User: The target is a DUF6894 domain-containing protein from Devosia.

Target sequence: MPRYFFHVRDGQYLPDLSGTLCESDEQARAQAISAASEMIVQLGARFFDLRGWQMRVEEEGGRPLFTLYFSGLIVAAE

Starting nanobody, numbered sequentially: QVQLVESGGGLVQAGGTLKLSCAASGSISSINLLAWYRQAPGKQRELVASITSGDSTYYADSVKGRFTISKDNAENTLYLRMNSLKPEDTAVYYCKALRLRGPRLYAYWGQGTQVTVSS

This is the structural model for those sequences.
Amino acid sequence: MPRYFFHVRDGQYLPDLSGTLCESDEQARAQAISAASEMIVQLGARFFDLRGWQMRVEEEGGRPLFTLYFSGLIVAAE
Amino acid sequence: QVQLVESGGGLVQAGGTLKLSCAASGSISSINLLAWYRQAPGKQRELVASITSGDSTYYADSVKGRFTISKDNAENTLYLRMNSLKPEDTAVYYCKALRLRGPRLYAYWGQGTQVTVSS
Repeated sequence: MPRYFFHVRDGQYLPDLSGTLCESDEQARAQAISAASEMIVQLGARFFDLRGWQMRVEEEGGRPLFTLYFSGLIVAAE
Repeated sequence: QVQLVESGGGLVQAGGTLKLSCAASGSISSINLLAWYRQAPGKQRELVASITSGDSTYYADSVKGRFTISKDNAENTLYLRMNSLKPEDTAVYYCKALRLRGPRLYAYWGQGTQVTVSS
């Protein structure tokens, strides 16, 4: 099974040094979405205080797959 | 595995101050979110305050302006400074760490420290 690395930036860079075996790129994408969604839920309203939250996923050997990027903007009334 | 040990709880009169500590068995610089929760008898555990790896902080409305969360990456310790304590703050306070490892989110909890605020 290929190994994938899930690097996070949430105001600070948090590299994934160990990696995770996934059956395919599709499984890696599904797992990344699941993990990011759970982390955003745990952040709650603080999510809007961040300057964006990212997860960059690459295969072992450096092949890039995708980046998940989440941000929110509080819109003033009117 | 990350082990978390709280200390600094105790009995204090209303209006008083306490400082809680949560010592981690490993580096906290890689932990995505550190938090304090509390649970009063017969109630659900509630989030009190949290801090991200990048030092963004959150406070529940009931503690805003009275409590301050902080961390010391060099000492691998999370803190909660509690000022202007009220009897309603009486609870067991728990330290929590959330660590994202690859596509998995792990939660680690301390055993808790009792805070009792008398009127």

Expert: All structures here are computed, so every binding effect is a prediction rather than a measurement.

User: What does p.Thr52Leu/p.Gly54Gln do in the nanobody's CDR2? Thr52 grazes target Leu43, and Gly54 grazes target Gln12.

Expert: It is predicted to improve binding and becomes the template. Leu52 rests against target Asp49 and Leu50, while Gln54 brushes both and Asp10. Leucine's larger nonpolar surface may suit this helical patch.

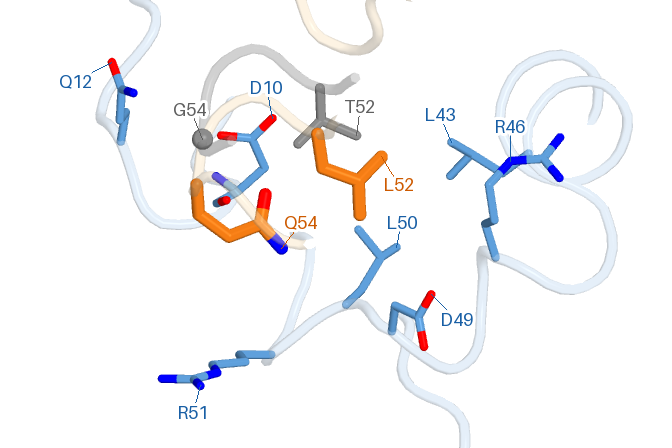
p.Thr52Leu/p.Gly54Gln near target Leu43, Asp49 and Leu50, with old side chains gray, new ones orange and target residues blue. Here and below, any dashes link polar atoms that lie close in one sampled model; the text follows the consensus of the predictions, so the two can differ.

User: And p.Leu52Ala/p.Ser56Ala/p.Leu105Phe? Besides Leu52's contacts, Ser56 skims target Asp49, and CDR3's Leu105 lies against target Glu38, Met39 and Gln42.

Expert: This design is expected to be a much weaker binder. No reliable pose emerges; lost leucine packing is one possible cause.

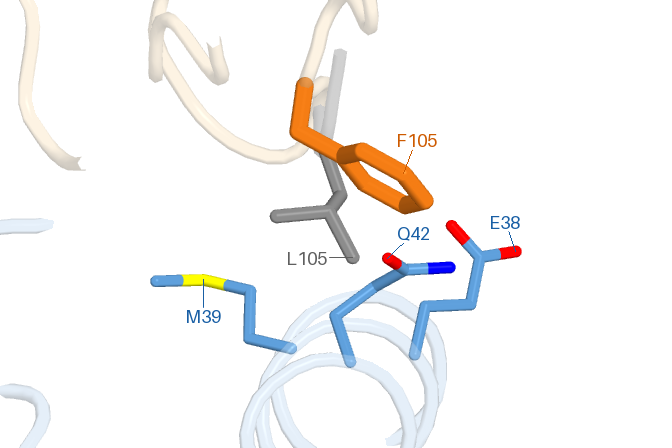
p.Leu105Phe beside target Glu38, Met39 and Gln42.

User: What about p.Ser29Leu/p.Leu98Lys? CDR1's Ser29 brushes target Gln12 and Leu14; CDR3's Leu98 leans on target Gln42.

Expert: A large loss is predicted. The binder's placement is uncertain, so contacts cannot explain it.

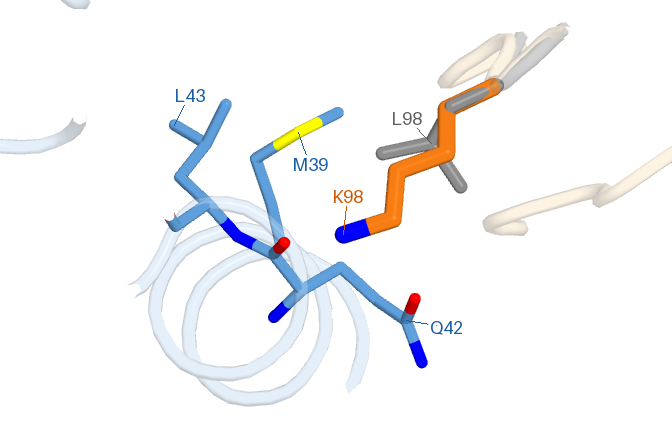
p.Leu98Lys overlaid on the template's pose, near target Met39, Gln42 and Leu43.

User: How does p.Leu52Arg/p.Leu98Phe fare, replacing the leucines against target Asp49, Leu50 and Gln42?

Expert: It is predicted to bind far more weakly, again without a dependable pose. Either larger side chain might fit poorly.

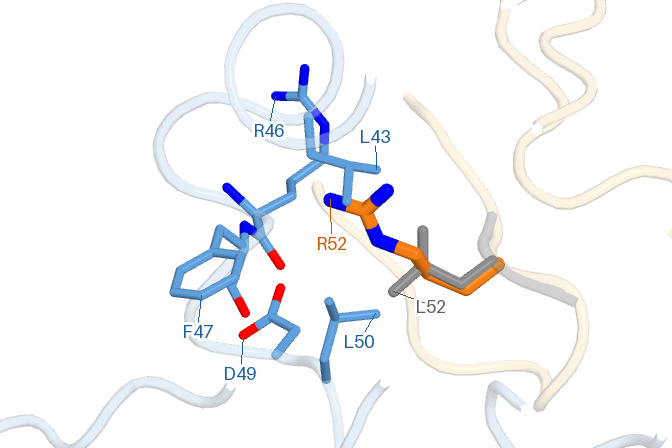
p.Leu52Arg overlaid on the template's pose, near target Arg46, Asp49 and Leu50.

User: In p.Ile31Thr/p.Ser53Gly, CDR1's Ile31 has no lasting contact, and Ser53 hydrogen-bonds to target Asp10. What happens?

Expert: A predicted gain makes this the template. Thr31's backbone and Gln54 both hydrogen-bond to target Gln12, which Gly53 skims. Glycine's flexibility may let CDR2 settle against that target loop.

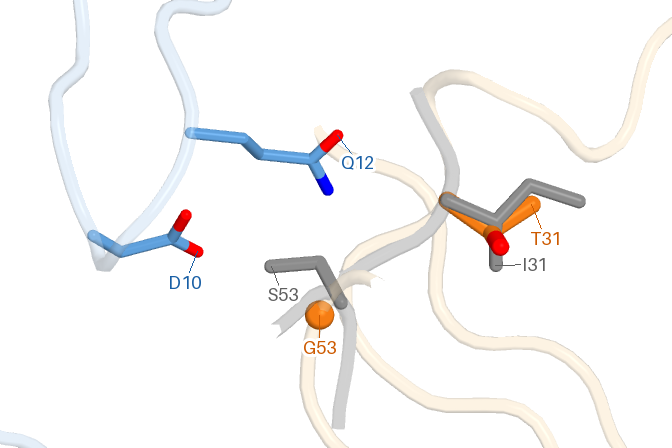
p.Ile31Thr/p.Ser53Gly beside target Asp10 and Gln12.

User: What of p.Tyr58Ile/p.Leu98Asn? Tyr58 lies against target Arg46, and Leu98 against target Gln42.

Expert: It is predicted to impair binding severely, and no trustworthy pose results. Three different Leu98 replacements share this outcome, suggesting leucine's shape matters, though each has a companion change.

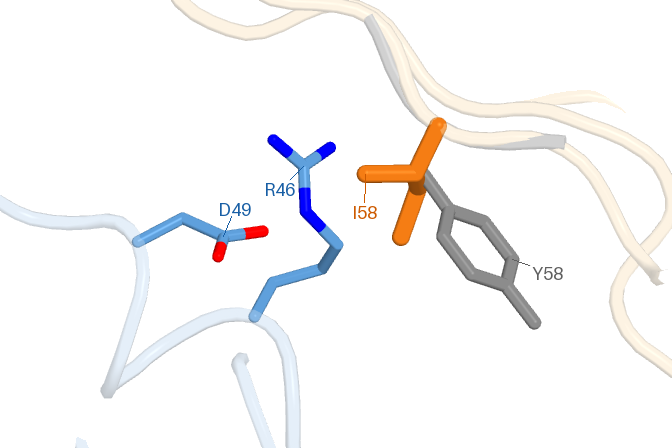
p.Tyr58Ile overlaid on the template's pose, near target Arg46 and Asp49.

User: And p.Ser30Arg/p.Ser50Asp? Ser30 just reaches target Leu14, and Ser50 hydrogen-bonds to target Arg46.

Expert: This is expected to be a stronger binder and takes over as template. Arg30 lies along target Leu14, and Asp50 forms a salt bridge with target Arg46. Added packing, charge pairing or both could be responsible.

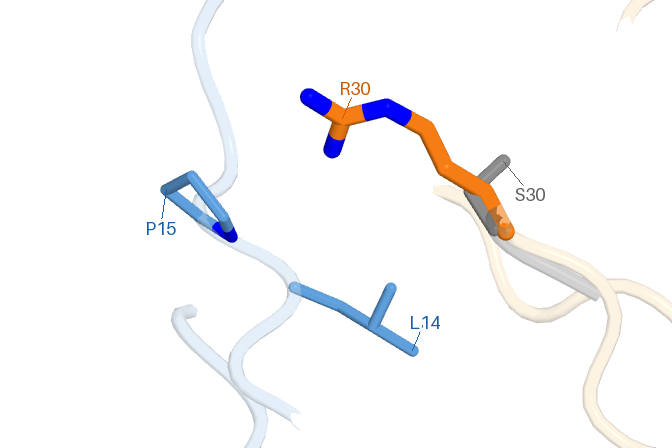
p.Ser30Arg beside target Leu14 and Pro15.

User: What about p.Asn32Arg/p.Leu52Met/p.Tyr58Glu? Asn32 hydrogen-bonds to target Asp10 and contacts Met39. Leu52 nestles among target Leu43, Arg46, Asp49 and Leu50, and Tyr58 meets target Arg46.

Expert: The predicted loss is large. Arg32 makes a salt bridge with target Asp10 but leaves Met39, Met52 loses target Leu43, and Glu58 sits near the like-charged target Asp49. Binder Pro103 also loses target Thr20 and Gln31. Repulsion and disturbed packing may outweigh the salt bridge.

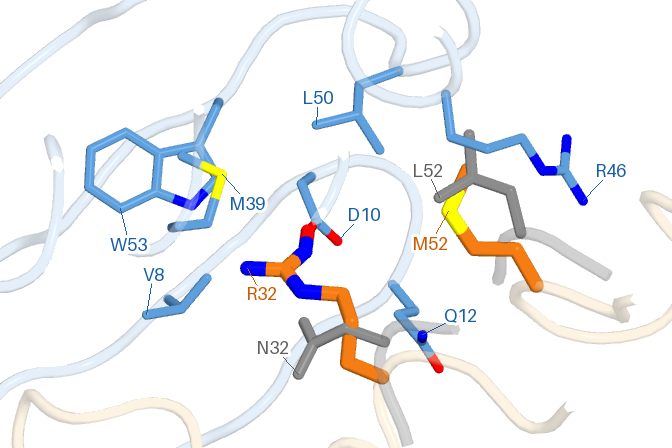
p.Asn32Arg/p.Leu52Met near target Asp10, Met39, Arg46 and Leu50.

User: And p.Asn32His/p.Ser56Tyr/p.Leu105Phe? Asn32 holds target Asp10 and Met39, Ser56 hydrogen-bonds to target Arg46 through side chain and backbone, and Leu105 covers target Glu38, Met39 and Gln42.

Expert: It is predicted to bind much more weakly. His32 shifts to target Leu14. Tyr56 meets target Asp49 but keeps only its backbone bond to Arg46, and Phe105 trades target Glu38 and Gln42 for Trp53. The new contacts apparently cannot offset the lost ones.

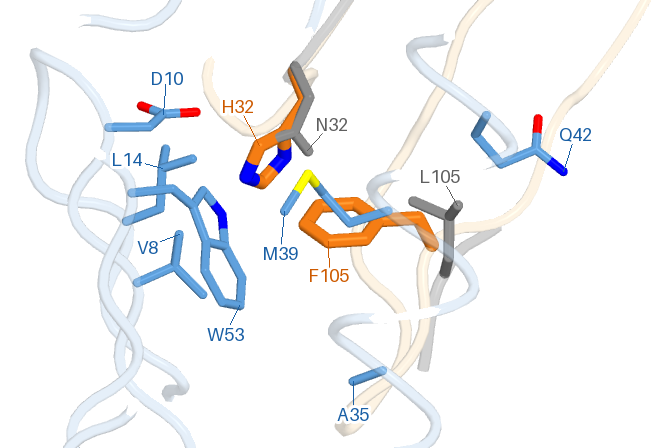
p.Asn32His/p.Leu105Phe near target Asp10, Leu14, Met39 and Trp53.

User: What does p.Thr31Phe/p.Asp50Ser do? Thr31 now only grazes target Gln12, and Asp50 pairs with target Arg46.

Expert: Predicted binding is about unchanged, and the template stays. Phe31 still grazes target Gln12, and Ser50 hydrogen-bonds to target Arg46. The salt bridge therefore seems dispensable, unless Phe31 compensates.

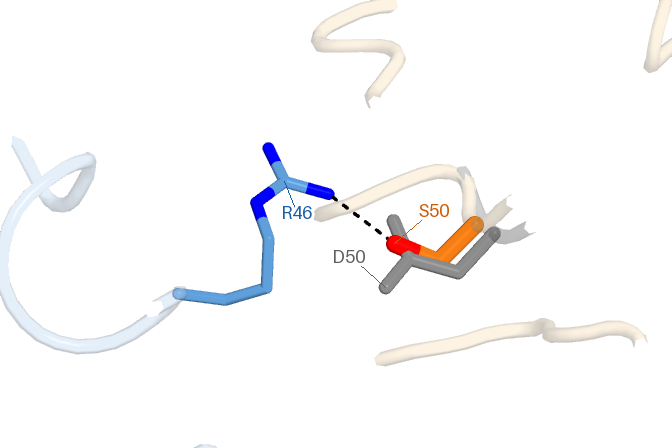
p.Asp50Ser beside target Arg46.

User: In CDR3, what about p.Gly102Asn/p.Pro103Val? Gly102 skims target Phe6, Asp16 and Met55; Pro103 sits against target Phe6, Thr20 and Gln31.

Expert: This is expected to be a far weaker binder. Asn102 brushes target Ser18, Gly19 and Thr20, Val103 loses Thr20, and binder Leu100 leaves target Met39. Glycine and proline favor tight turns, so the pair may shape this loop.

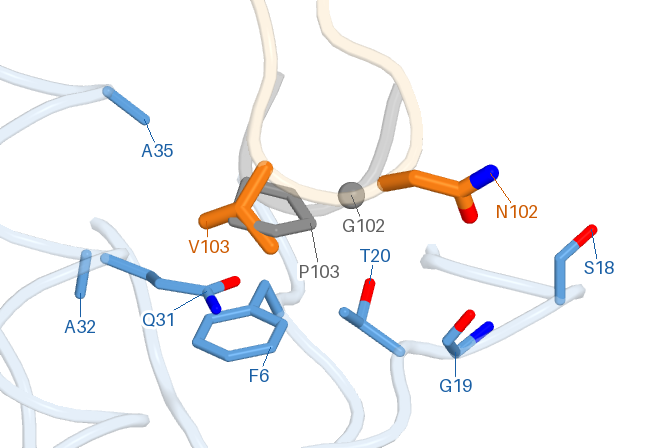
p.Gly102Asn/p.Pro103Val near target Phe6, Ser18, Thr20 and Gln31.

User: And p.Thr31Ile/p.Leu33Val/p.Asp55Gly? Thr31 and Leu33 lightly touch target Gln12 and Leu43, respectively, while Asp55 has no persistent contact.

Expert: It is predicted to bind more tightly and becomes the template. Ile31 still skims target Gln12, Val33 brushes target Met39 and Leu43, and Gly55 stays clear. Gln54 exchanges its hydrogen bond to target Gln12 for packing against Gly11 and Leu50, while Leu52 loses target Asp49. The benefit may be indirect, through loop shape or less negative charge near an acidic surface.

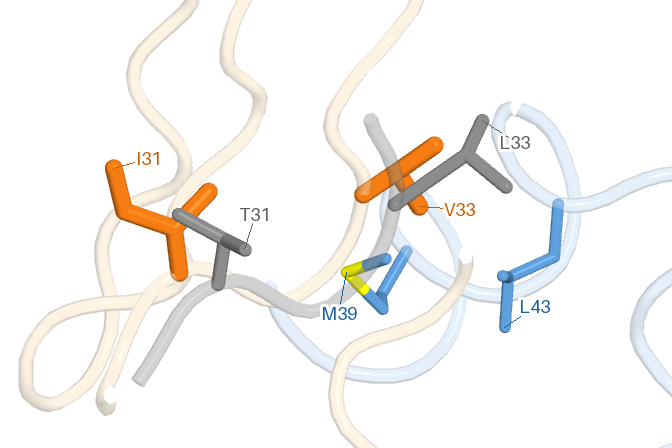
p.Thr31Ile/p.Leu33Val with target Met39 and Leu43.

User: How about p.Ser56Asn/p.Thr57Val? Ser56 hydrogen-bonds to target Arg46, which Thr57 only grazes.

Expert: It is predicted to impair binding. Asn56 keeps just the backbone bond, Val57 remains peripheral, and Gln54 loses target Leu50. Serine's short hydroxyl side chain may be better placed to meet the arginine.

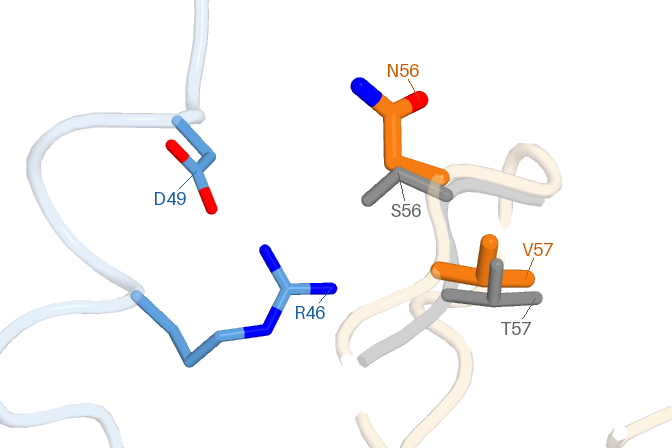
p.Ser56Asn/p.Thr57Val beside target Arg46 and Asp49.

User: What of p.Asn32Phe/p.Gln54Arg/p.Leu105Pro? Asn32 holds target Asp10 and Met39. Gln54 contacts target Gly11, Leu50 and the Asp49 backbone, and Leu105 covers target Glu38, Met39 and Gln42.

Expert: A large predicted loss follows. Phe32 meets target Met39 and Leu43 but cannot hydrogen-bond to Asp10. Arg54 loses target Leu50, and Pro105 loses target Met39. Although Arg30 gains contacts, CDR3 slips from target Trp53, Thr20 and Gln31, which probably costs more.

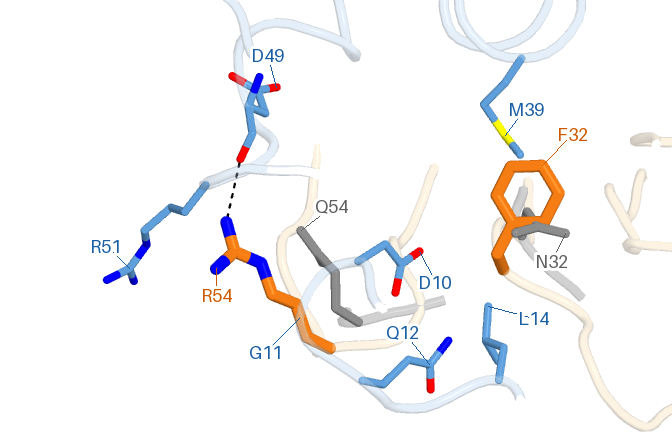
p.Asn32Phe/p.Gln54Arg near target Asp10, Gly11, Met39 and Asp49.

User: And p.Ser56Tyr/p.Pro103Glu? Ser56 bonds to target Arg46, and Pro103 rests on target Phe6, Thr20 and Gln31.

Expert: It is expected to be a much weaker binder, with no credible pose. A charge beside target Phe6 could be unfavorable, as could losing serine's hydrogen bond.

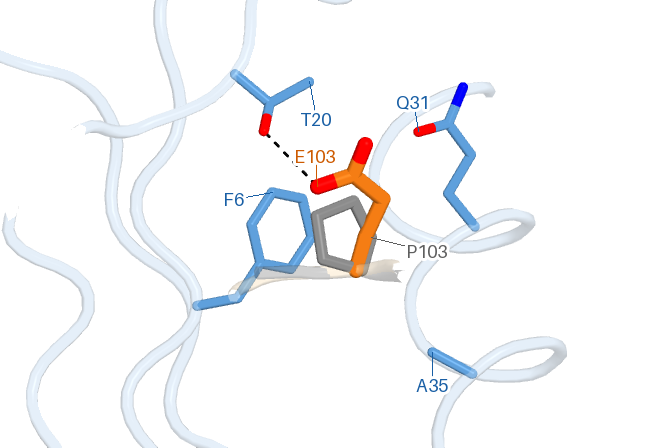
p.Pro103Glu near target Phe6, Thr20, Gln31 and Ala35.

User: What about p.Ser56Asp/p.Pro103Phe, replacing those same partners of target Arg46 and the Phe6 patch?

Expert: This is predicted to bind far more weakly, and its placement is unresolved. Polarity alone seems an incomplete explanation at binder position 103, where proline's compact, rigid ring may matter.

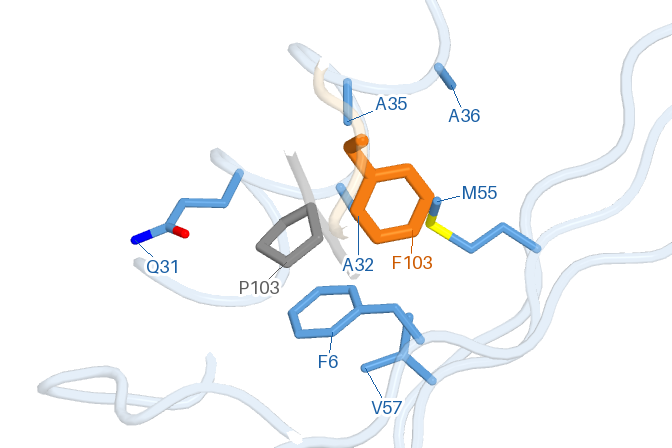
p.Pro103Phe overlaid on the template's pose, near target Phe6, Gln31 and Met55.

User: And p.Ser29Asn/p.Leu52Gly? Ser29 skims target Gln12 and Leu14, and Leu52 presses against target Arg46 and Leu50.

Expert: It is predicted to impair binding greatly. Asn29 keeps the same light contacts, but Gly52 only brushes target Arg46, and Arg30 leaves target Leu14. Removing leucine's nonpolar bulk is the likeliest cause.

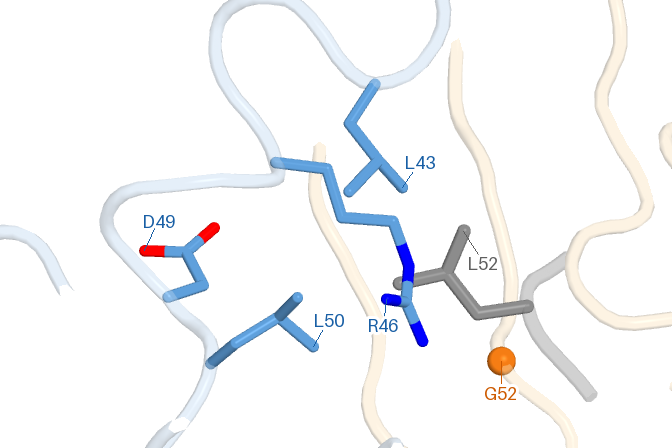
p.Ser29Asn's companion replacement, p.Leu52Gly, near target Leu43, Arg46, Asp49 and Leu50.

User: Which design is best overall?

Expert: The last template, which carries p.Ser30Arg/p.Leu33Val/p.Ser50Asp/p.Thr52Leu/p.Ser53Gly/p.Gly54Gln/p.Asp55Gly. It is expected to be a much stronger binder than the starting nanobody, with moderate confidence in its modeled interface.

Its sequence: QVQLVESGGGLVQAGGTLKLSCAASGSISRINVLAWYRQAPGKQRELVADILGQGSTYYADSVKGRFTISKDNAENTLYLRMNSLKPEDTAVYYCKALRLRGPRLYAYWGQGTQVTVSS

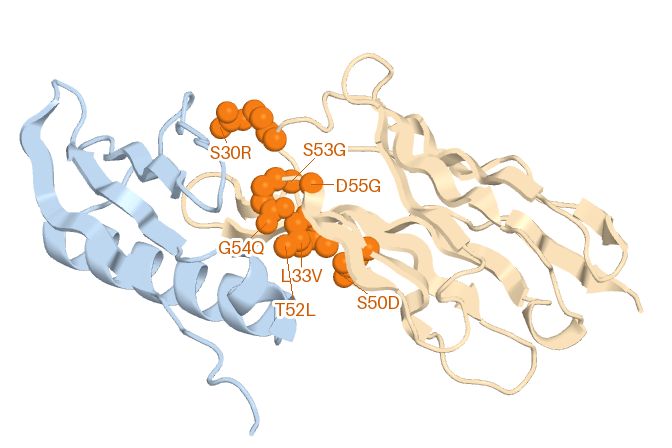
The final complex, with the target pale blue, the binder pale orange and side chains differing from the start as orange spheres.

User: What does this target want from a binder?

Expert: The predictions favor nonpolar packing edged by hydrogen bonds, though replacements always come in groups, so individual roles are inferred.

In CDR3, they favor leucines at 98, 100 and 105 against target Glu38, Met39, Gln42 and Trp53, with rigid Pro103 beside target Phe6. Leu100 is never varied. In CDR2, they favor Leu52 and Gln54 against target Leu50, while target Arg46 is met by Ser56's hydroxyl, Tyr58's ring and aspartate or serine at 50. In CDR1, they favor long Arg30 along target Leu14 and small, polar Asn32 bonding to target Asp10. Binder position 31 appears tolerant.

They disfavor larger residues at binder positions 32 and 56, an acid at 58 near target Asp49, and replacing Leu52, Leu98, Pro103 or Leu105, even with other nonpolar residues.